# Antibody mutations against a Natrialba halobacterial output domain-containing protein

Target, a halobacterial output domain-containing protein from Natrialba: MDSKVHQRTNSTAGSTAMGQHDYDVDHTASLAVINAVSAVADRDPTELPPLYETIDPDALDALLSEQTETGVRPEVSFSYDGYAVTVVRTETQLSVEVTE

Starting antibody Fv, numbered sequentially along each chain: VH: QVQLQQSDAELVKPGASVKISCKASGYTFTNLAIHWVKQKPEQGLEWIGYIVLNLGITKYNEKFKGKATLTADKSSSTAYMQLNSLTSEDSAVYFCKMRSAAYWGQGTTLTVSS VL: DIVMTQSQKFMSTSLGNRVSVTCKASQNVEFLLAWFQQKPGQSPKTLIYSASRRLSGVPDRFTGSGSGTDFTLTINNVQSEDLAEYFCQQYGSWLKTFGGGTKLEIK

Predicted structure:
Amino acid sequence: MDSKVHQRTNSTAGSTAMGQHDYDVDHTASLAVINAVSAVADRDPTELPPLYETIDPDALDALLSEQTETGVRPEVSFSYDGYAVTVVRTETQLSVEVTE
Amino acid sequence: QVQLQQSDAELVKPGASVKISCKASGYTFTNLAIHWVKQKPEQGLEWIGYIVLNLGITKYNEKFKGKATLTADKSSSTAYMQLNSLTSEDSAVYFCKMRSAAYWGQGTTLTVSS
Amino acid sequence: DIVMTQSQKFMSTSLGNRVSVTCKASQNVEFLLAWFQQKPGQSPKTLIYSASRRLSGVPDRFTGSGSGTDFTLTINNVQSEDLAEYFCQQYGSWLKTFGGGTKLEIK
Repeated sequence: MDSKVHQRTNSTAGSTAMGQHDYDVDHTASLAVINAVSAVADRDPTELPPLYETIDPDALDALLSEQTETGVRPEVSFSYDGYAVTVVRTETQLSVEVTE
Repeated sequence: QVQLQQSDAELVKPGASVKISCKASGYTFTNLAIHWVKQKPEQGLEWIGYIVLNLGITKYNEKFKGKATLTADKSSSTAYMQLNSLTSEDSAVYFCKMRSAAYWGQGTTLTVSS
Repeated sequence: DIVMTQSQKFMSTSLGNRVSVTCKASQNVEFLLAWFQQKPGQSPKTLIYSASRRLSGVPDRFTGSGSGTDFTLTINNVQSEDLAEYFCQQYGSWLKTFGGGTKLEIK
């Protein structure tokens, strides 16, 4: 199975690539967030503000790491690096939406 | 400043249970994961698991399922680790830690002696 | 389980030298690796996270490098207070695992 990252972006003049970024569920939520914001900001992950200054990454991972019940889709929203970030876990994907 | 304060050293007999505490203070996060780590002399560090203080969500290393039980008291910002059916193999220093703020507790020495 | 291997258990050096501690992961952990320092009789202290990022207050003579499976902690201008054991830890999976440690001695 191809595990390509799917992006829904609204590119504008400048280099912001807003939208939805999909990851395999074997990613941690914190890694998915870092990768999505890195792509939108067009910056190396090590150049972003540390995620832990915004949200506990282990707590974020914990919330989104376990499937609870069928039909329940855990969702977390927060601000990171000036973006609004929303992370949703499905049975097959972590979906990270990055908007301004 | 974030601080993690652990309970005092314990000396217990084989077969008993012990409950080690870790009180977190000075943090600003709504949800905070407290990790537990075991260190035996000459045997390195083993990750036991974590608990998210405000939510009670836990994750365990399979090696410690049935040995360790992680709980939390949200109102006092305190995580607990109960160790059951103690043997000499459980004698170690146990640390709590926060990954997000990179702080470690001072450690709790457990001695299981017949 | 992701096995973390620190191939050297002991390293010996002199003040002012440069030393490199290595850590190898059995699987790709991307940049999700931390380095800890533990001085005798003390709890560990985090030096480096995300493979290369120093925590606030860590001297810049400590540098982390690598990604994927091969990681290095480099200590430049070794000081007497650097006498410690150094551990790597991966957090690329939810099951955290540590390297076996490298004890740095200063002649």

All structures, and all gains, losses or unchanged outcomes in binding, are computed rather than measured.

## Heavy-chain Glu52

The first candidate has glutamate in place of heavy-chain Val52, which rests against target Ala59 from CDR-H2. The mutation is predicted to weaken binding sharply, so the starting design remains the incumbent. No reliable pose emerges, probably because a charged side chain suits this small nonpolar contact poorly.

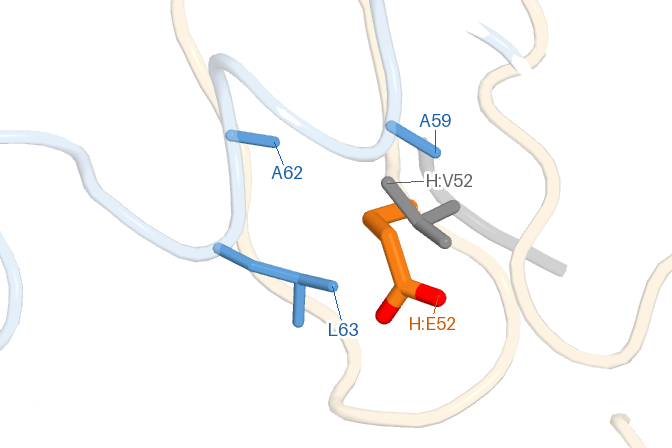
Glutamate (orange) in place of heavy-chain Val52 (gray), with target Ala59, Ala62 and Leu63 (blue). In every panel, a dashed line is a polar contact in that particular model; the text follows the consensus of the predictions, so the two can differ.

## Heavy-chain Asp57 and light-chain Thr53

Aspartate in place of heavy-chain Ile57 accompanies threonine in place of light-chain Arg53. The isoleucine contacts target Ala62 and Leu63; the arginine touches target Thr46 and Pro50 and hydrogen-bonds to the Thr46 and Leu48 backbone. Together they are predicted to weaken binding greatly, leaving the pose uncertain. Charge on a hydrophobic patch or the loss of arginine's reach could be responsible.

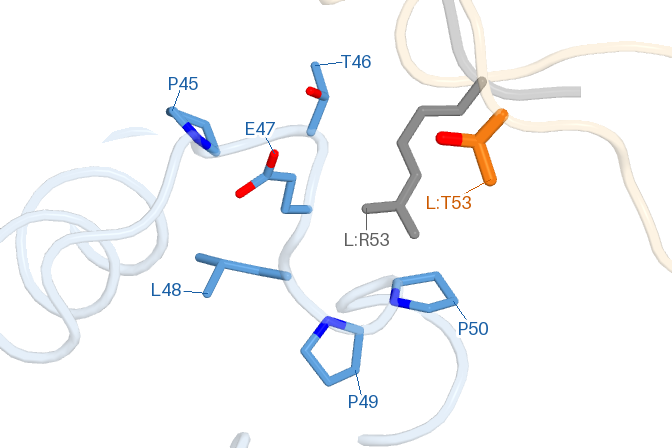
Threonine in place of light-chain Arg53, with target Thr46, Leu48 and Pro50.

## Heavy-chain Leu29 and Asp50

This candidate puts leucine in place of heavy-chain Phe29, which contacts target Tyr52 and Ile55, and aspartate in place of heavy-chain Tyr50, which contacts target Ala62. Binding is predicted to weaken substantially. The pose is unresolved, but both aromatic rings are gone, and the new aspartate may be repelled by this acidic surface.

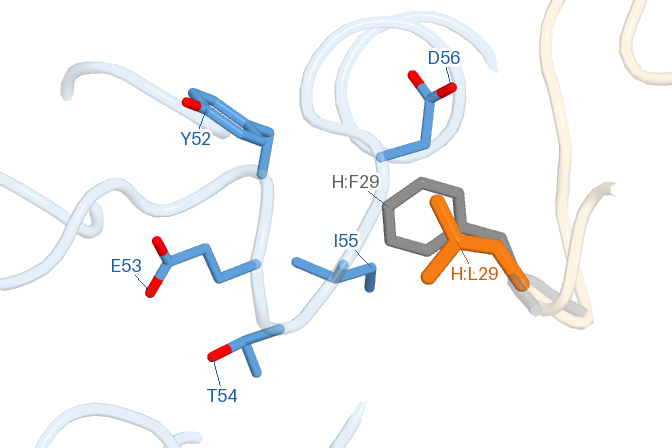
Leucine in place of heavy-chain Phe29, with target Tyr52 and Ile55.

## Heavy-chain Thr33 and Val101

The heavy chain receives threonine in place of Ala33 and valine in place of Ala101. Ala33, in CDR-H1, touches target Asp58 and makes a backbone hydrogen bond to target Asp56; Ala101, in CDR-H3, has no consistent contact. The pair is predicted to strengthen binding and becomes the incumbent.

Thr33 keeps the backbone bond, adds a side-chain bond to Asp56, and packs against target Asp56, Asp58 and Ala59. Val101 meets target Tyr52, which also bonds to the heavy-chain Ala102 backbone. Heavy-chain Tyr50 engages Asp58 as heavy-chain His35 releases it. A hydroxyl beside a carboxylate and a nonpolar group against a ring could each help.

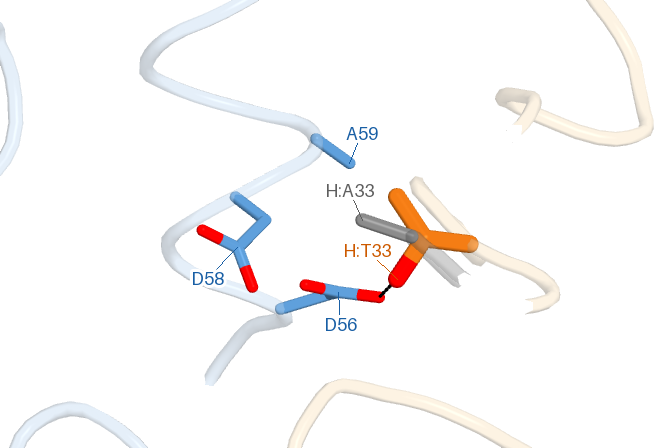
Threonine in place of heavy-chain Ala33, with target Asp56, Asp58 and Ala59.

## Heavy-chain Phe31 and Lys33

Next come phenylalanine in place of heavy-chain Asn31, which grazes target Asp56 and Ala59, and lysine in place of heavy-chain Thr33, bonded to Asp56. The combination is predicted to weaken binding severely, and no dependable pose results. Although lysine complements the nearby aspartates in charge, either larger residue may crowd the site.

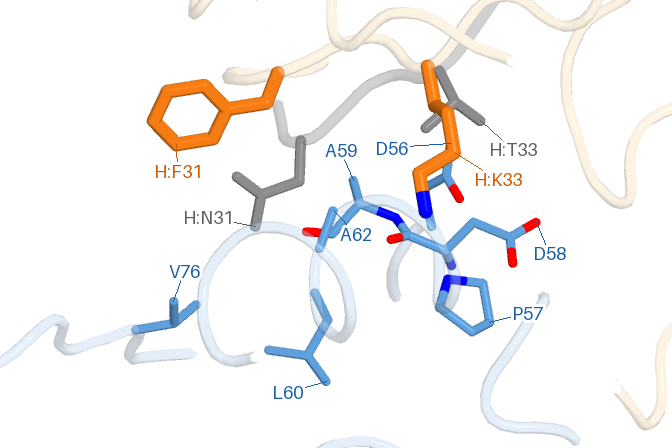
Phenylalanine and lysine in place of heavy-chain Asn31 and Thr33, overlaid on the earlier pose, with target Asp56, Asp58 and Ala59.

## Heavy-chain Ala32 and Val33

Alanine in place of heavy-chain Leu32, which only brushes target Asp56 and Ala59, joins valine in place of heavy-chain Thr33, Asp56's hydrogen-bond partner. This candidate is predicted to weaken binding markedly. Its pose is uncertain. Valine has threonine's shape without the hydroxyl, suggesting that the hydroxyl matters, though trimming Leu32 may also unsettle the loop.

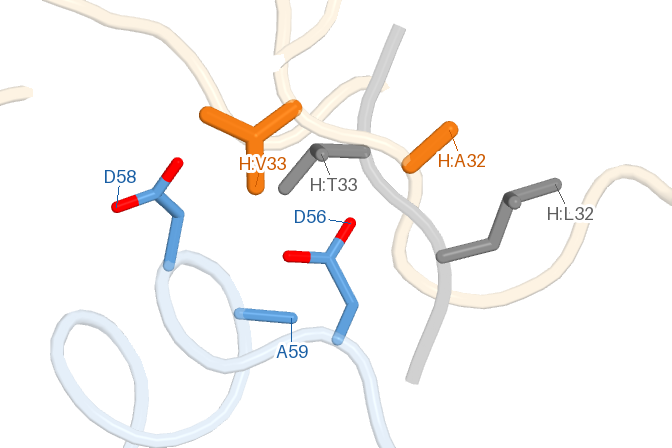
Alanine and valine in place of heavy-chain Leu32 and Thr33, with target Asp56, Asp58 and Ala59.

## Heavy-chain Phe32 and light-chain Phe49

Here phenylalanine stands in place of both heavy-chain Leu32, at the margin of target Asp56, and light-chain Tyr49. That framework tyrosine contacts target Tyr52 and Glu53 and hydrogen-bonds to the latter. The mutations are predicted to weaken binding and are dropped.

Phe32 touches Asp56, while Phe49 lies against target Pro50 and Tyr52. The bond to Glu53 disappears, along with light-chain Arg53's salt bridge to it and heavy-chain Ala102's bond to Tyr52. Losing these polar links plausibly outweighs the new packing.

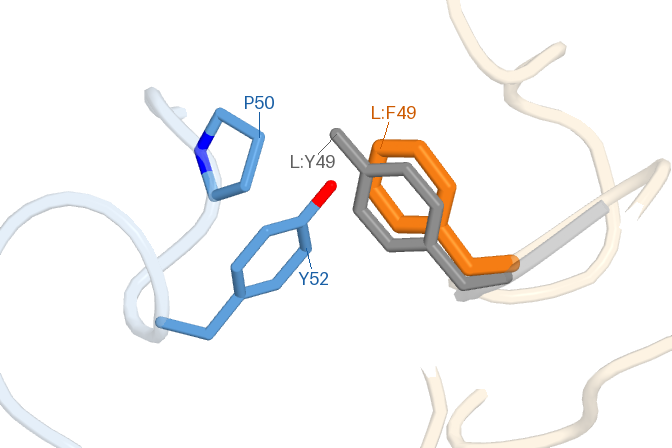
Phenylalanine in place of light-chain Tyr49, with the old binder overlaid on the new pose, beside target Pro50 and Tyr52.

## Heavy-chain Thr32 and light-chain Arg49

The same sites take threonine in place of the lightly engaged heavy-chain Leu32 and arginine in place of light-chain Tyr49, partner to target Tyr52 and Glu53. Binding is predicted to weaken relative to the incumbent.

Thr32 hydrogen-bonds to target Asp56, but Arg49 settles against target Pro50 and Tyr52 without pairing with Glu53. Light-chain Arg53 also leaves Glu53, and heavy-chain Val101 and Ala102 lose contacts with Tyr52. Both replacements suggest that Tyr49 organizes this region, although neither is tested alone.

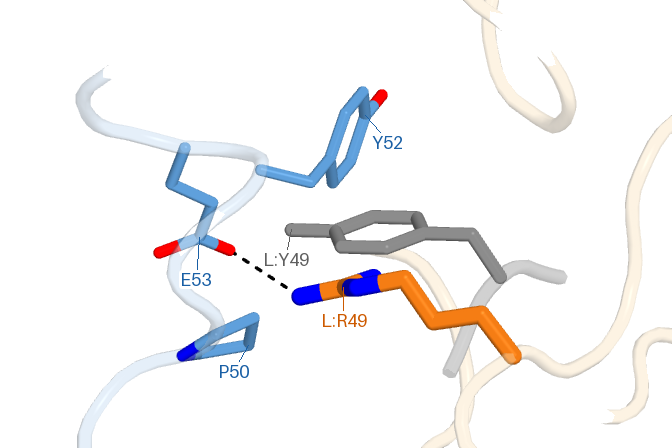
Arginine in place of light-chain Tyr49, with target Pro50, Tyr52 and Glu53.

## Heavy-chain Trp55

This candidate carries tryptophan in place of heavy-chain Leu55, a CDR-H2 residue that scarcely reaches target Leu63. The mutation is predicted to strengthen binding and joins the incumbent. Trp55 packs against Leu63, as heavy-chain Asn31 now does too. The broad indole ring probably covers hydrophobic helix surface that leucine leaves exposed.

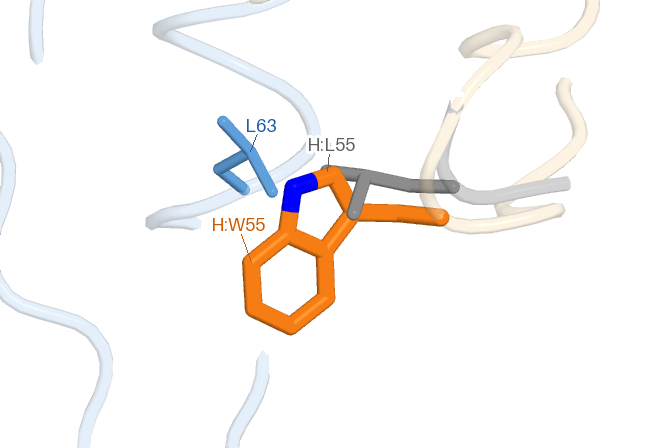
Tryptophan in place of heavy-chain Leu55, with target Leu63.

## Heavy-chain Leu31 and Ala100

Leucine in place of heavy-chain Asn31, now touching target Leu63, is paired with alanine in place of heavy-chain Ser100, which skims target Tyr52 and Asp58. Binding is predicted to strengthen, and both mutations carry forward. Leu31 contacts target Ile55 and Ala59, while Ala100 remains peripheral. Better hydrophobic packing is a plausible explanation, though the two contributions cannot be separated.

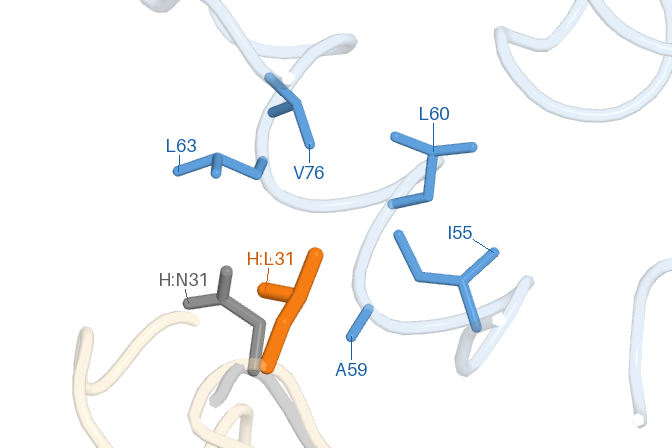
Leucine in place of heavy-chain Asn31, with target Ile55, Ala59 and Leu63.

## Heavy-chain Gln99 and Asp100

CDR-H3 takes glutamine in place of Arg99 and aspartate in place of the peripheral Ala100. Arg99 hydrogen-bonds to the backbone of target Tyr52 and Ile55 and lies against target Tyr52 and Asp56. These mutations are predicted to weaken binding considerably.

Gln99 retains only the Asp56 contact, Asp100 sits near target Asp58, and heavy-chain Val101 and Ala102 lose their backbone bonds to Tyr52. Charge repulsion probably compounds the lost hydrogen bonding.

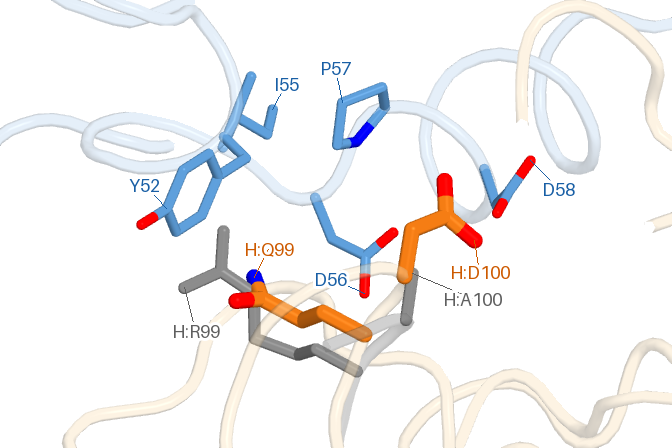
Glutamine and aspartate in place of heavy-chain Arg99 and Ala100, with target Tyr52, Ile55, Asp56 and Asp58.

## Heavy-chain Tyr32 and light-chain Gln96

Tyrosine in place of heavy-chain Leu32, marginally touching target Asp56 and Ala59, comes with glutamine in place of light-chain Lys96, which forms a salt bridge from CDR-L3 to target Asp58. The candidate is predicted to weaken binding drastically and yields no trustworthy pose. Neutral glutamine cannot keep the salt bridge, and the bulkier tyrosine may add strain.

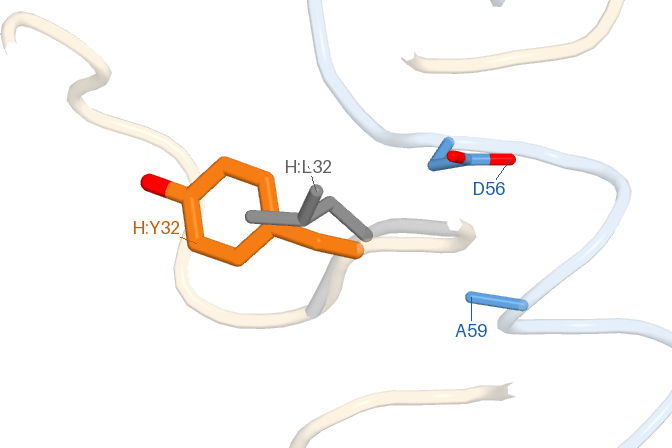
Tyrosine in place of heavy-chain Leu32, with target Asp56 and Ala59.

## Heavy-chain Ile31 and Val35

The heavy chain takes isoleucine in place of Leu31, which contacts target Ile55 and Ala59, and valine in place of His35, now only glancing off target Asp58. Binding is predicted to weaken steeply, with no convincing pose. The contacts do not explain so large an effect; branching near the backbone may distort CDR-H1.

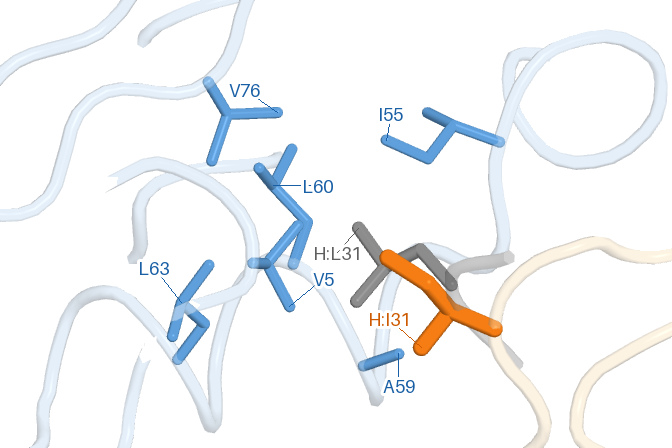
Isoleucine in place of heavy-chain Leu31, with target Ile55, Ala59 and Leu63.

## Heavy-chain Leu33 and His99

Leucine in place of heavy-chain Thr33, bonded to target Asp56, accompanies histidine in place of heavy-chain Arg99, bonded to the target Tyr52 and Ile55 backbone. The pair is predicted to weaken binding greatly. The pose is undetermined, but leucine lacks a hydroxyl and histidine lacks arginine's length, so both anchors may fail.

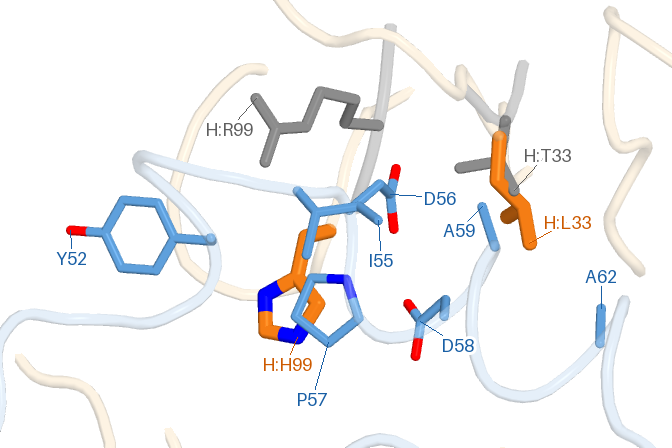
Leucine and histidine in place of heavy-chain Thr33 and Arg99, with target Tyr52, Ile55, Asp56 and Asp58.

## Heavy-chain Ala32 and light-chain Arg91

This candidate has alanine in place of heavy-chain Leu32, which grazes target Asp56 and Ala59, and arginine in place of light-chain Tyr91, which grazes target Tyr52. It is predicted to weaken binding sharply, and the incumbent stands.

Ala32 stays peripheral, and Arg91 forms a salt bridge with target Asp58. However, heavy-chain Arg99 loses its bond to target Ile55, and heavy-chain Val101 leaves Tyr52. The new ion pair apparently cannot offset the disturbance to CDR-H3.

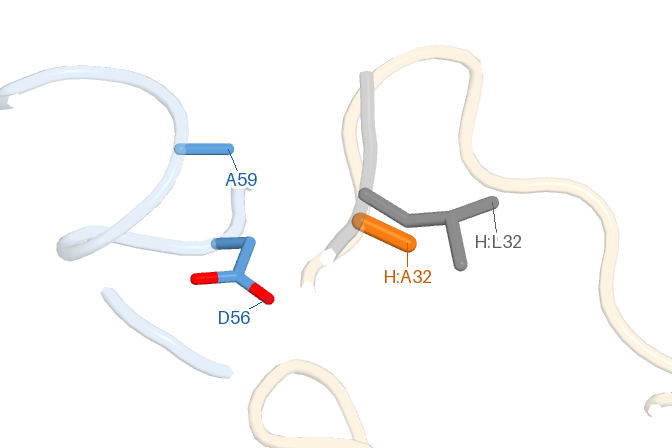
Alanine in place of heavy-chain Leu32, with target Asp56 and Ala59.

## What the predictions favor

The best design carries heavy-chain Leu31, Thr33, Trp55, Ala100 and Val101. It is predicted to bind far more strongly than the starting design, with a confidently modelled interface.

Final sequence: VH: QVQLQQSDAELVKPGASVKISCKASGYTFTLLTIHWVKQKPEQGLEWIGYIVLNWGITKYNEKFKGKATLTADKSSSTAYMQLNSLTSEDSAVYFCKMRAVAYWGQGTTLTVSS VL: DIVMTQSQKFMSTSLGNRVSVTCKASQNVEFLLAWFQQKPGQSPKTLIYSASRRLSGVPDRFTGSGSGTDFTLTINNVQSEDLAEYFCQQYGSWLKTFGGGTKLEIK

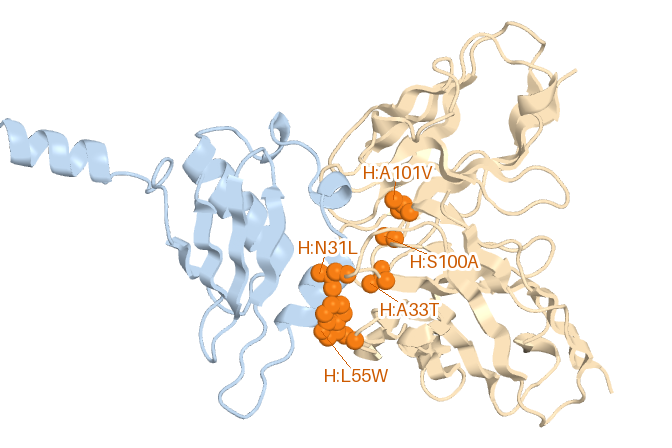
The final complex, with the target pale blue, the binder pale orange and mutated side chains as orange spheres.

The predictions favor hydrophobic cover for target Ile55, Ala59, Ala62 and Leu63, supplied by heavy-chain Leu31, Tyr50, Val52, Trp55 and Ile57. Around target Tyr52, they favor heavy-chain Arg99's long hydrogen-bond donor, a compact nonpolar Val101, and backbone bonds from Val101 and Ala102. The target's carboxylates suit well-placed donors and positive charges: heavy-chain Thr33 for Asp56, light-chain Lys96 for Asp58, and light-chain Tyr49 and Arg53 for Glu53.

They disfavor acidic residues facing the hydrophobic patch or Asp58, removal of these polar anchors, and new salt bridges that come at the expense of CDR-H3 contacts. Heavy-chain Leu32 also seems worth keeping despite its slight contact, although every mutation there is paired with another.